The target is a MarR-family DNA-binding transcriptional regulator from Paraoerskovia marina.

Target sequence: MTTETTDAVGPHGGRTVDLLRALDEFARTQRDIGNRMAADLGLQRSTLTVLRILEREGSLPLGDLAAALRVDLSVASRHVNALVERGYVDREVCATDRRVRLLTLTGTGHATVRRISEVGAEIVAATFTSWTDTEIDDAVAVVTRVTEALQNA

Starting nanobody, numbered sequentially along the chain: QVQLQESGGGLVQAGGSLRLSCAASGSISSFNIVGWYRQAPGKQRELLASIYSSGSTKYADSVKDRFTISRDNAKNTVYLQINSLKPEDTAVYYCNSFGIGAFFGLYDYWGQGTQVTVSS

This is the structural model for those sequences.
Amino acid sequence: MTTETTDAVGPHGGRTVDLLRALDEFARTQRDIGNRMAADLGLQRSTLTVLRILEREGSLPLGDLAAALRVDLSVASRHVNALVERGYVDREVCATDRRVRLLTLTGTGHATVRRISEVGAEIVAATFTSWTDTEIDDAVAVVTRVTEALQNA
Amino acid sequence: QVQLQESGGGLVQAGGSLRLSCAASGSISSFNIVGWYRQAPGKQRELLASIYSSGSTKYADSVKDRFTISRDNAKNTVYLQINSLKPEDTAVYYCNSFGIGAFFGLYDYWGQGTQVTVSS
């Protein structure tokens, strides 16, 4: 919860707080878009990310998947279990080290990743259809400056 | 914005070695996966090696005995040591970082590439 009553610090008054609120709303909107896309495919957003990582990497032990997701092993395991049960992911024993369990996409998993990519491209195209190139460039410049400022804090 | 810049490519005789570098403008340790790819003319881009935030590494079978990926967080750089080079290794080499972002959760950052040319 962000309070508005203490904005008198610094040379900008409450404008800095307004900026932080706008960034929070932007982040929520990004998550909402991802959630809606996942829902259209019958999946959760975090599950889409697992599928994309596996498509990129080919095969991956659960520990490395958890590290890539920046979640603990139990969270990663739950995501994987759901995907295995639904037929998107297989578990395989590594041929060269039978203590290692590798996660791979099934044919259905690969098809789903292709659909995720198609839906993503459709959303971007539709969202900015009415924007000019100048408006896109201006948005990029402002977002880039804000990002750089925050990285240097 | 995060930028990746490859360096270390060039012309080398078969059997030689090069060390490719990928420098990031942001903290490289904040990326979940950093990888090296290559693309020869008329061929599809190929993943060669990945290094994860855990420090674990993975290699394509075609290169695992000759290539080594490593990370130096102090220098904010990922390296690909490429040894025993063959003319077939001639390609543009790209580094890529994969971060889990809020928008789509699918964001990649690509470098512009560095040319490696192996003569016989």

Both the structures and the changes in binding are computed predictions, and none has been tested by experiment.

Q: What happens to binding if we go with L106P in the binder's CDR3?

A: Very little; predicted binding is roughly unchanged. L106 rests against the target's R52, and proline keeps that contact, so either nonpolar side chain seems adequate here. The starting design remains the parent sequence, the best so far and the basis for the next variant.

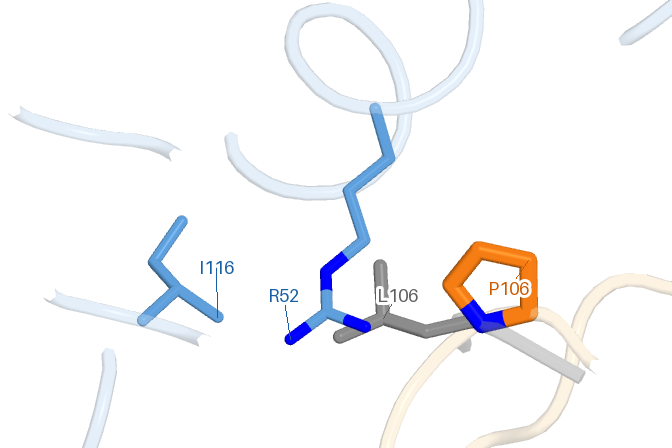
L106P beside target R52 and I116, with the old side chain gray, the new one orange and target residues blue. Here and below, any dashes link polar atoms that lie close in one sampled model; a bond that most other predictions lack is treated as absent in the text.

Q: Up, down or flat: how does the Y52N variant affect binding?

A: Down, by prediction. In CDR2, Y52 hydrogen-bonds to target E57 and lies against E57, L60 and D64. With asparagine, the binder cannot be placed reliably on the target. Asparagine can also form hydrogen bonds, but it probably lacks the reach and broad surface that the ring supplies. We keep Y52.

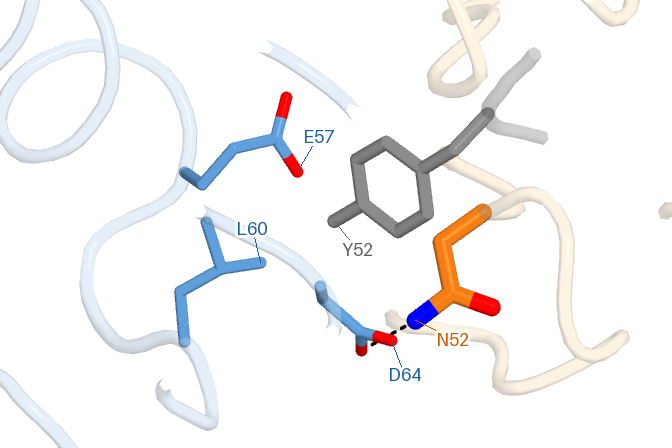
Y52N with target E57, L60 and D64.

Q: Would we expect the N32I variant to bind less well than the parent sequence?

A: No, comparable binding is expected. N32 in CDR1 hydrogen-bonds to the backbone of target A68 and touches A68 and R70; isoleucine retains only the packing against A68. Some nearby contacts also go, while the binder's F103 gains target I123 and V124, which may compensate. N32 stays.

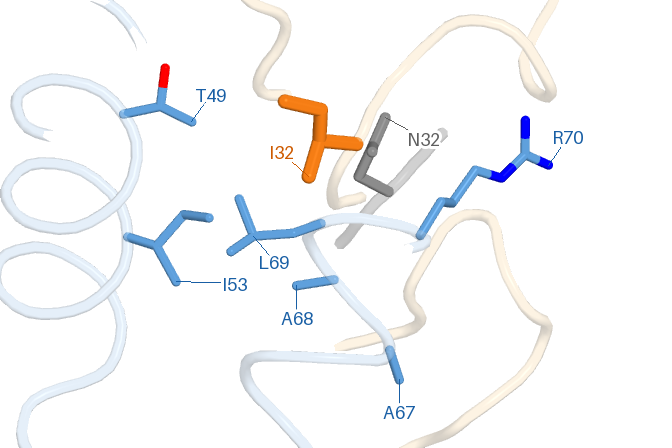
N32I among target T49, I53, A67, A68, L69 and R70.

Q: What happens if we make the CDR2 substitution S53Y?

A: Modelled binding hardly moves. Serine's hydrogen bond to the backbone of target A67 disappears, and tyrosine finds no lasting partner. Among other shifts, the binder's N32 switches its hydrogen bond from target A68 to A67, suggesting that this edge of the interface can rearrange. The parent sequence is unchanged.

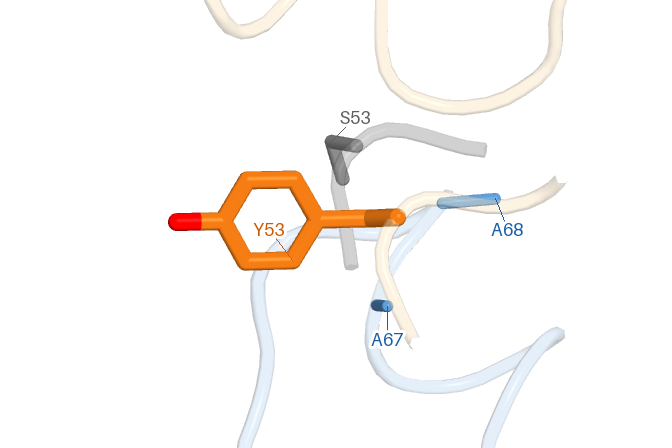
S53Y near target A67 and A68.

Q: Does binding go up, go down or stay flat with K58N+F98L?

A: It is predicted to go down. K58 in CDR2 hydrogen-bonds to the target backbone at E57 and S59, while F98 in CDR3 sits against target I53 and R56. The variant has no dependable modelled placement. Both new side chains are smaller and may fall short of those partners, but we cannot separate their effects. Neither is kept.

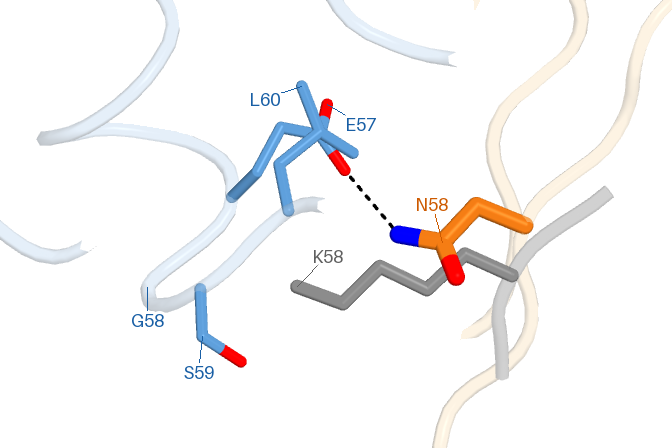
K58N with target E57, G58, S59 and L60.

Q: Should we anticipate weaker binding from S56T+F103K?

A: Yes, far weaker binding is anticipated. The binder's S56, in CDR2, hydrogen-bonds to target D64, and its F103, in CDR3, leans on target Q30. How the variant docks is uncertain. Trading an aromatic ring for a charge is more drastic than adding a methyl group to serine, so F103K is the likelier cause, although no variant isolates it. Both are dropped.

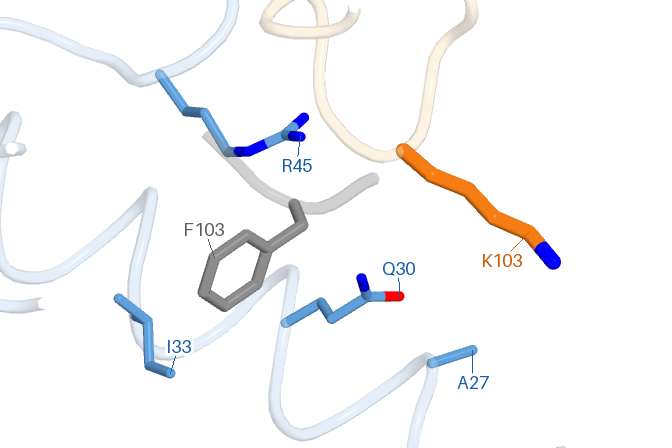
F103K, with the variant overlaid on the earlier pose, near target A27, Q30, I33 and R45.

Q: What happens to binding with V34M+G105L?

A: It is predicted to improve. Position 34 in CDR1 has no persistent target contact as either valine or methionine. In CDR3, G105 has none either, but leucine reaches target G120, where the lack of a side chain plausibly leaves room on the helix. Elsewhere, the binder's I100 gains target R52, and a backbone hydrogen bond to target R70 passes from binder S30 to S53. The leucine contact is an attractive explanation, but M34 could contribute indirectly. Both substitutions enter the parent sequence.

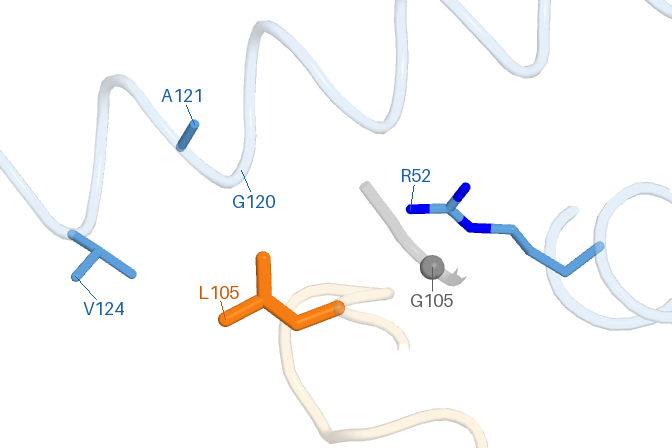
G105L, with the old binder overlaid on the new pose, near target R52, G120, A121 and V124.

Q: Up, down or flat for S54D in CDR2?

A: Predicted binding goes down. In the current parent sequence, S54 touches target A67, and their backbones share a hydrogen bond. Aspartate stays in contact but loses that bond; binder S53 also lets go of target R70, and binder L105 of target G120. The charged group may be unsettling a close backbone fit. S54 is retained.

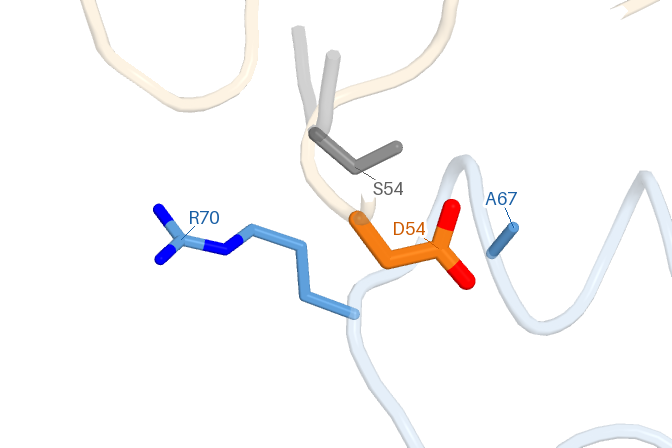
S54D beside target A67 and R70.

Q: Would we expect I100Y to bind less well than the parent sequence?

A: Yes, weaker binding is expected. I100 in CDR3 nestles against R52 and I53 on a target helix. Tyrosine keeps both and adds target T49, while the backbone hydrogen bond between binder S53 and target R70 is lost. The local contacts do not explain the decline, though the larger ring may nudge the binder out of position. We keep I100.

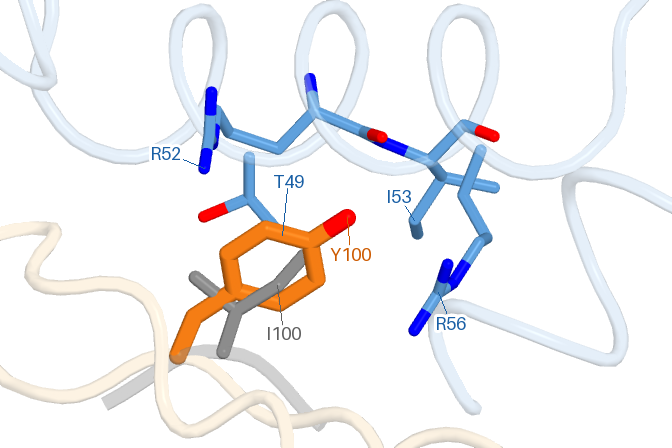
I100Y with target T49, R52, I53 and R56.

Q: What happens if we try L106P on the current parent sequence?

A: This time, computed binding improves. Proline again takes over leucine's contact with target R52. Farther away, binder N32 gains target I53 and binder S56 hydrogen-bonds to target D64, while binder S53 and A102 give up contacts. Proline restricts the backbone and may steady a useful loop shape beside L105. Since it made no clear difference earlier, its benefit appears to depend on V34M+G105L. L106P joins the parent sequence.

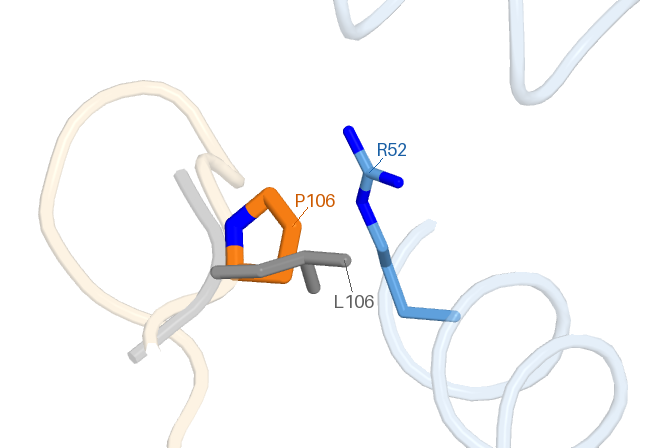
L106P next to target R52.

Q: Up, down or flat: where does A102G+D108E take binding?

A: Flat, according to the prediction. Both positions lie in CDR3. A102 only grazes target Q30, and glycine is similarly peripheral. D108 forms a salt bridge with target R56, which glutamate preserves, so the site seems to accept either length of acidic side chain. Neither substitution is carried forward.

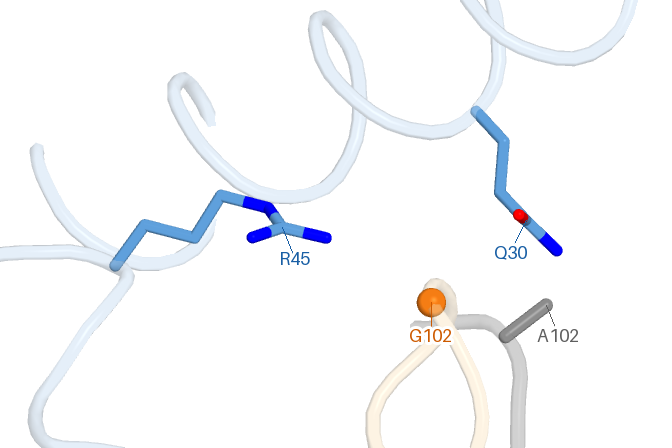
A102G near target Q30 and R45.

Q: Should the I100V variant bind less well than the parent sequence?

A: No, similar binding is predicted. The binder's I100 now touches target T49, R52 and I53, and the shorter valine gives up I53. Taken with the tyrosine variant, this suggests that a compact, branched side chain fits here, and that trimming it is easier to accommodate than adding a ring. I100 remains.

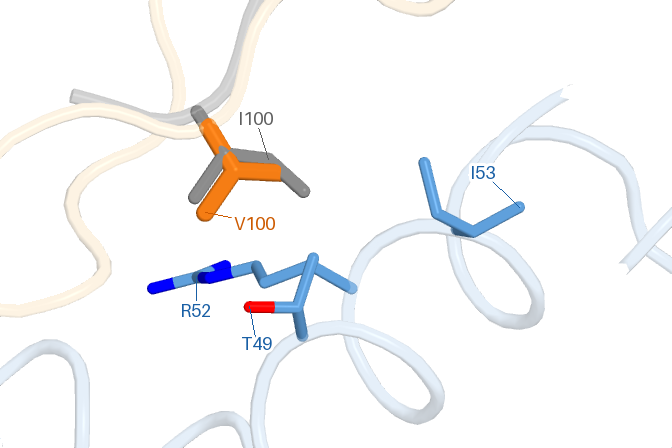
I100V with target T49, R52 and I53.

Q: What does Y107L do to binding?

A: Nothing much, in the model. Neither tyrosine nor leucine at this CDR3 position engages the target consistently. Packing elsewhere is reshuffled, with gains and losses that apparently cancel. The parent sequence keeps Y107.

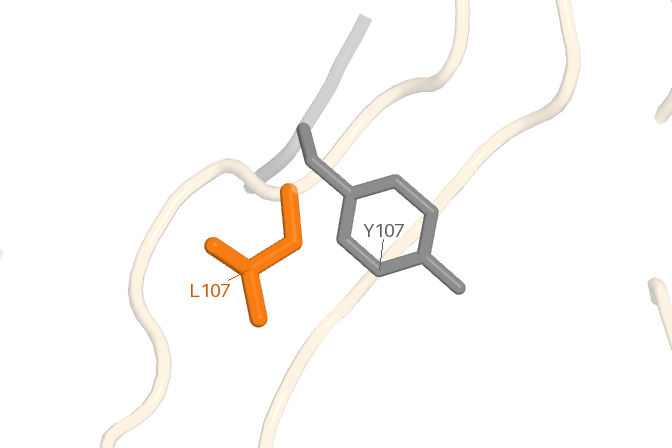
Y107L, with no target residue close enough to draw.

Q: Is binding up, down or flat with G99R?

A: Up, by prediction. Neither glycine nor arginine at this CDR3 position holds a contact with the target, so no direct interaction explains the gain. However, binder F98 now meets target R52, and binder F104 meets target T49. Replacing a flexible glycine may help the loop present these rings. G99R becomes part of the parent sequence.

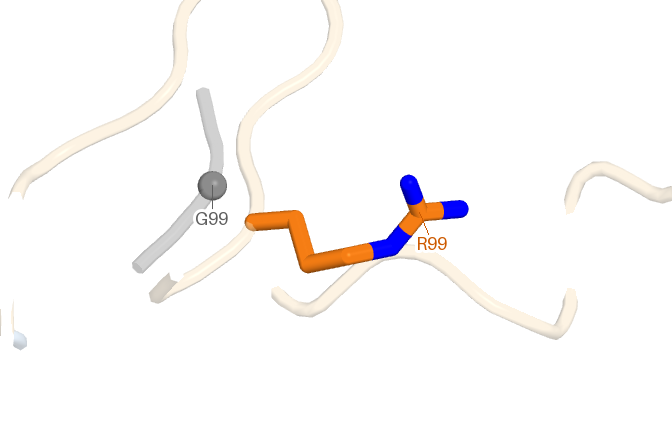
G99R, with no target residue near enough to be shown.

Q: Would we anticipate weaker binding from Y52D?

A: Yes, much weaker binding is predicted. The binder's Y52 hydrogen-bonds to target E57 and by now spreads across E57, L60, D64, A67 and A68. Aspartate forfeits all of this and brings a negative charge close to target D64, which probably repels it. CDR1 also loses hydrogen bonds to target A68 and R70. As with asparagine, a short polar group seems unable to replace the ring. Y52 stays.

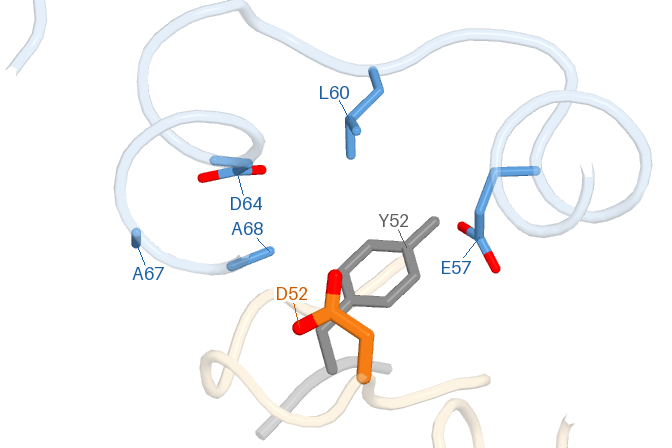
Y52D among target E57, L60, D64, A67 and A68.

Q: What happens to binding if we go with F104G?

A: Predicted binding falls sharply. F104 in CDR3 sits among the target's helical residues G34, M37, R45, L48, T49 and I116, and makes a backbone hydrogen bond to target R52. Glycine merely brushes target R45, and binder N32, I33 and I100 all lose target I53. Removing the ring likely empties a largely nonpolar pocket and loosens the loop. F104 is retained.

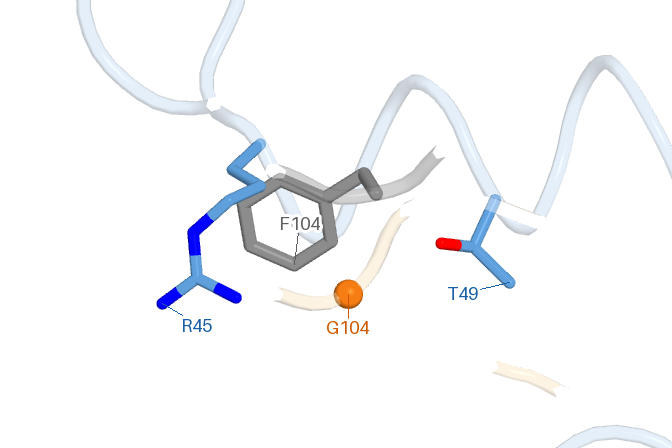
F104G, with the old binder overlaid on the new pose, near target R45 and T49.

The best design overall is V34M+G99R+G105L+L106P. It is predicted to bind far better than the starting nanobody, and its interface is modelled with confidence.

Final sequence: QVQLQESGGGLVQAGGSLRLSCAASGSISSFNIMGWYRQAPGKQRELLASIYSSGSTKYADSVKDRFTISRDNAKNTVYLQINSLKPEDTAVYYCNSFRIGAFFLPYDYWGQGTQVTVSS

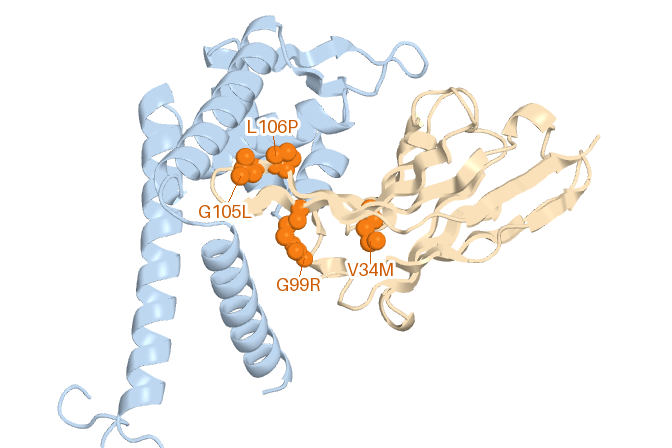
The whole final complex, with the target pale blue, the binder pale orange and side chains that differ from the start as orange spheres.

What, then, does this target want from a binder? The predictions favor aromatic anchors: the binder's Y52 across the target patch around E57 and D64, and its F104 among the target helices. The binder's F98 and F103 extend the packing, although each is changed only alongside another substitution. Binder position 100 suits isoleucine or valine, and position 54 does better with serine than aspartate. In the modelled polar network, binder Y37, N96 and an acidic residue at 108 hold target R56, while binder S50, S56 and K58 engage target E57, S59 and D64.

The predictions also favor a less flexible CDR3 with added nonpolar surface: L105, introduced together with M34, followed by P106 and R99. They argue against shrinking the anchors, placing an acidic side chain at binder position 52 or 54, or putting a bulky tyrosine at 100, and against the pairs K58N+F98L and S56T+F103K.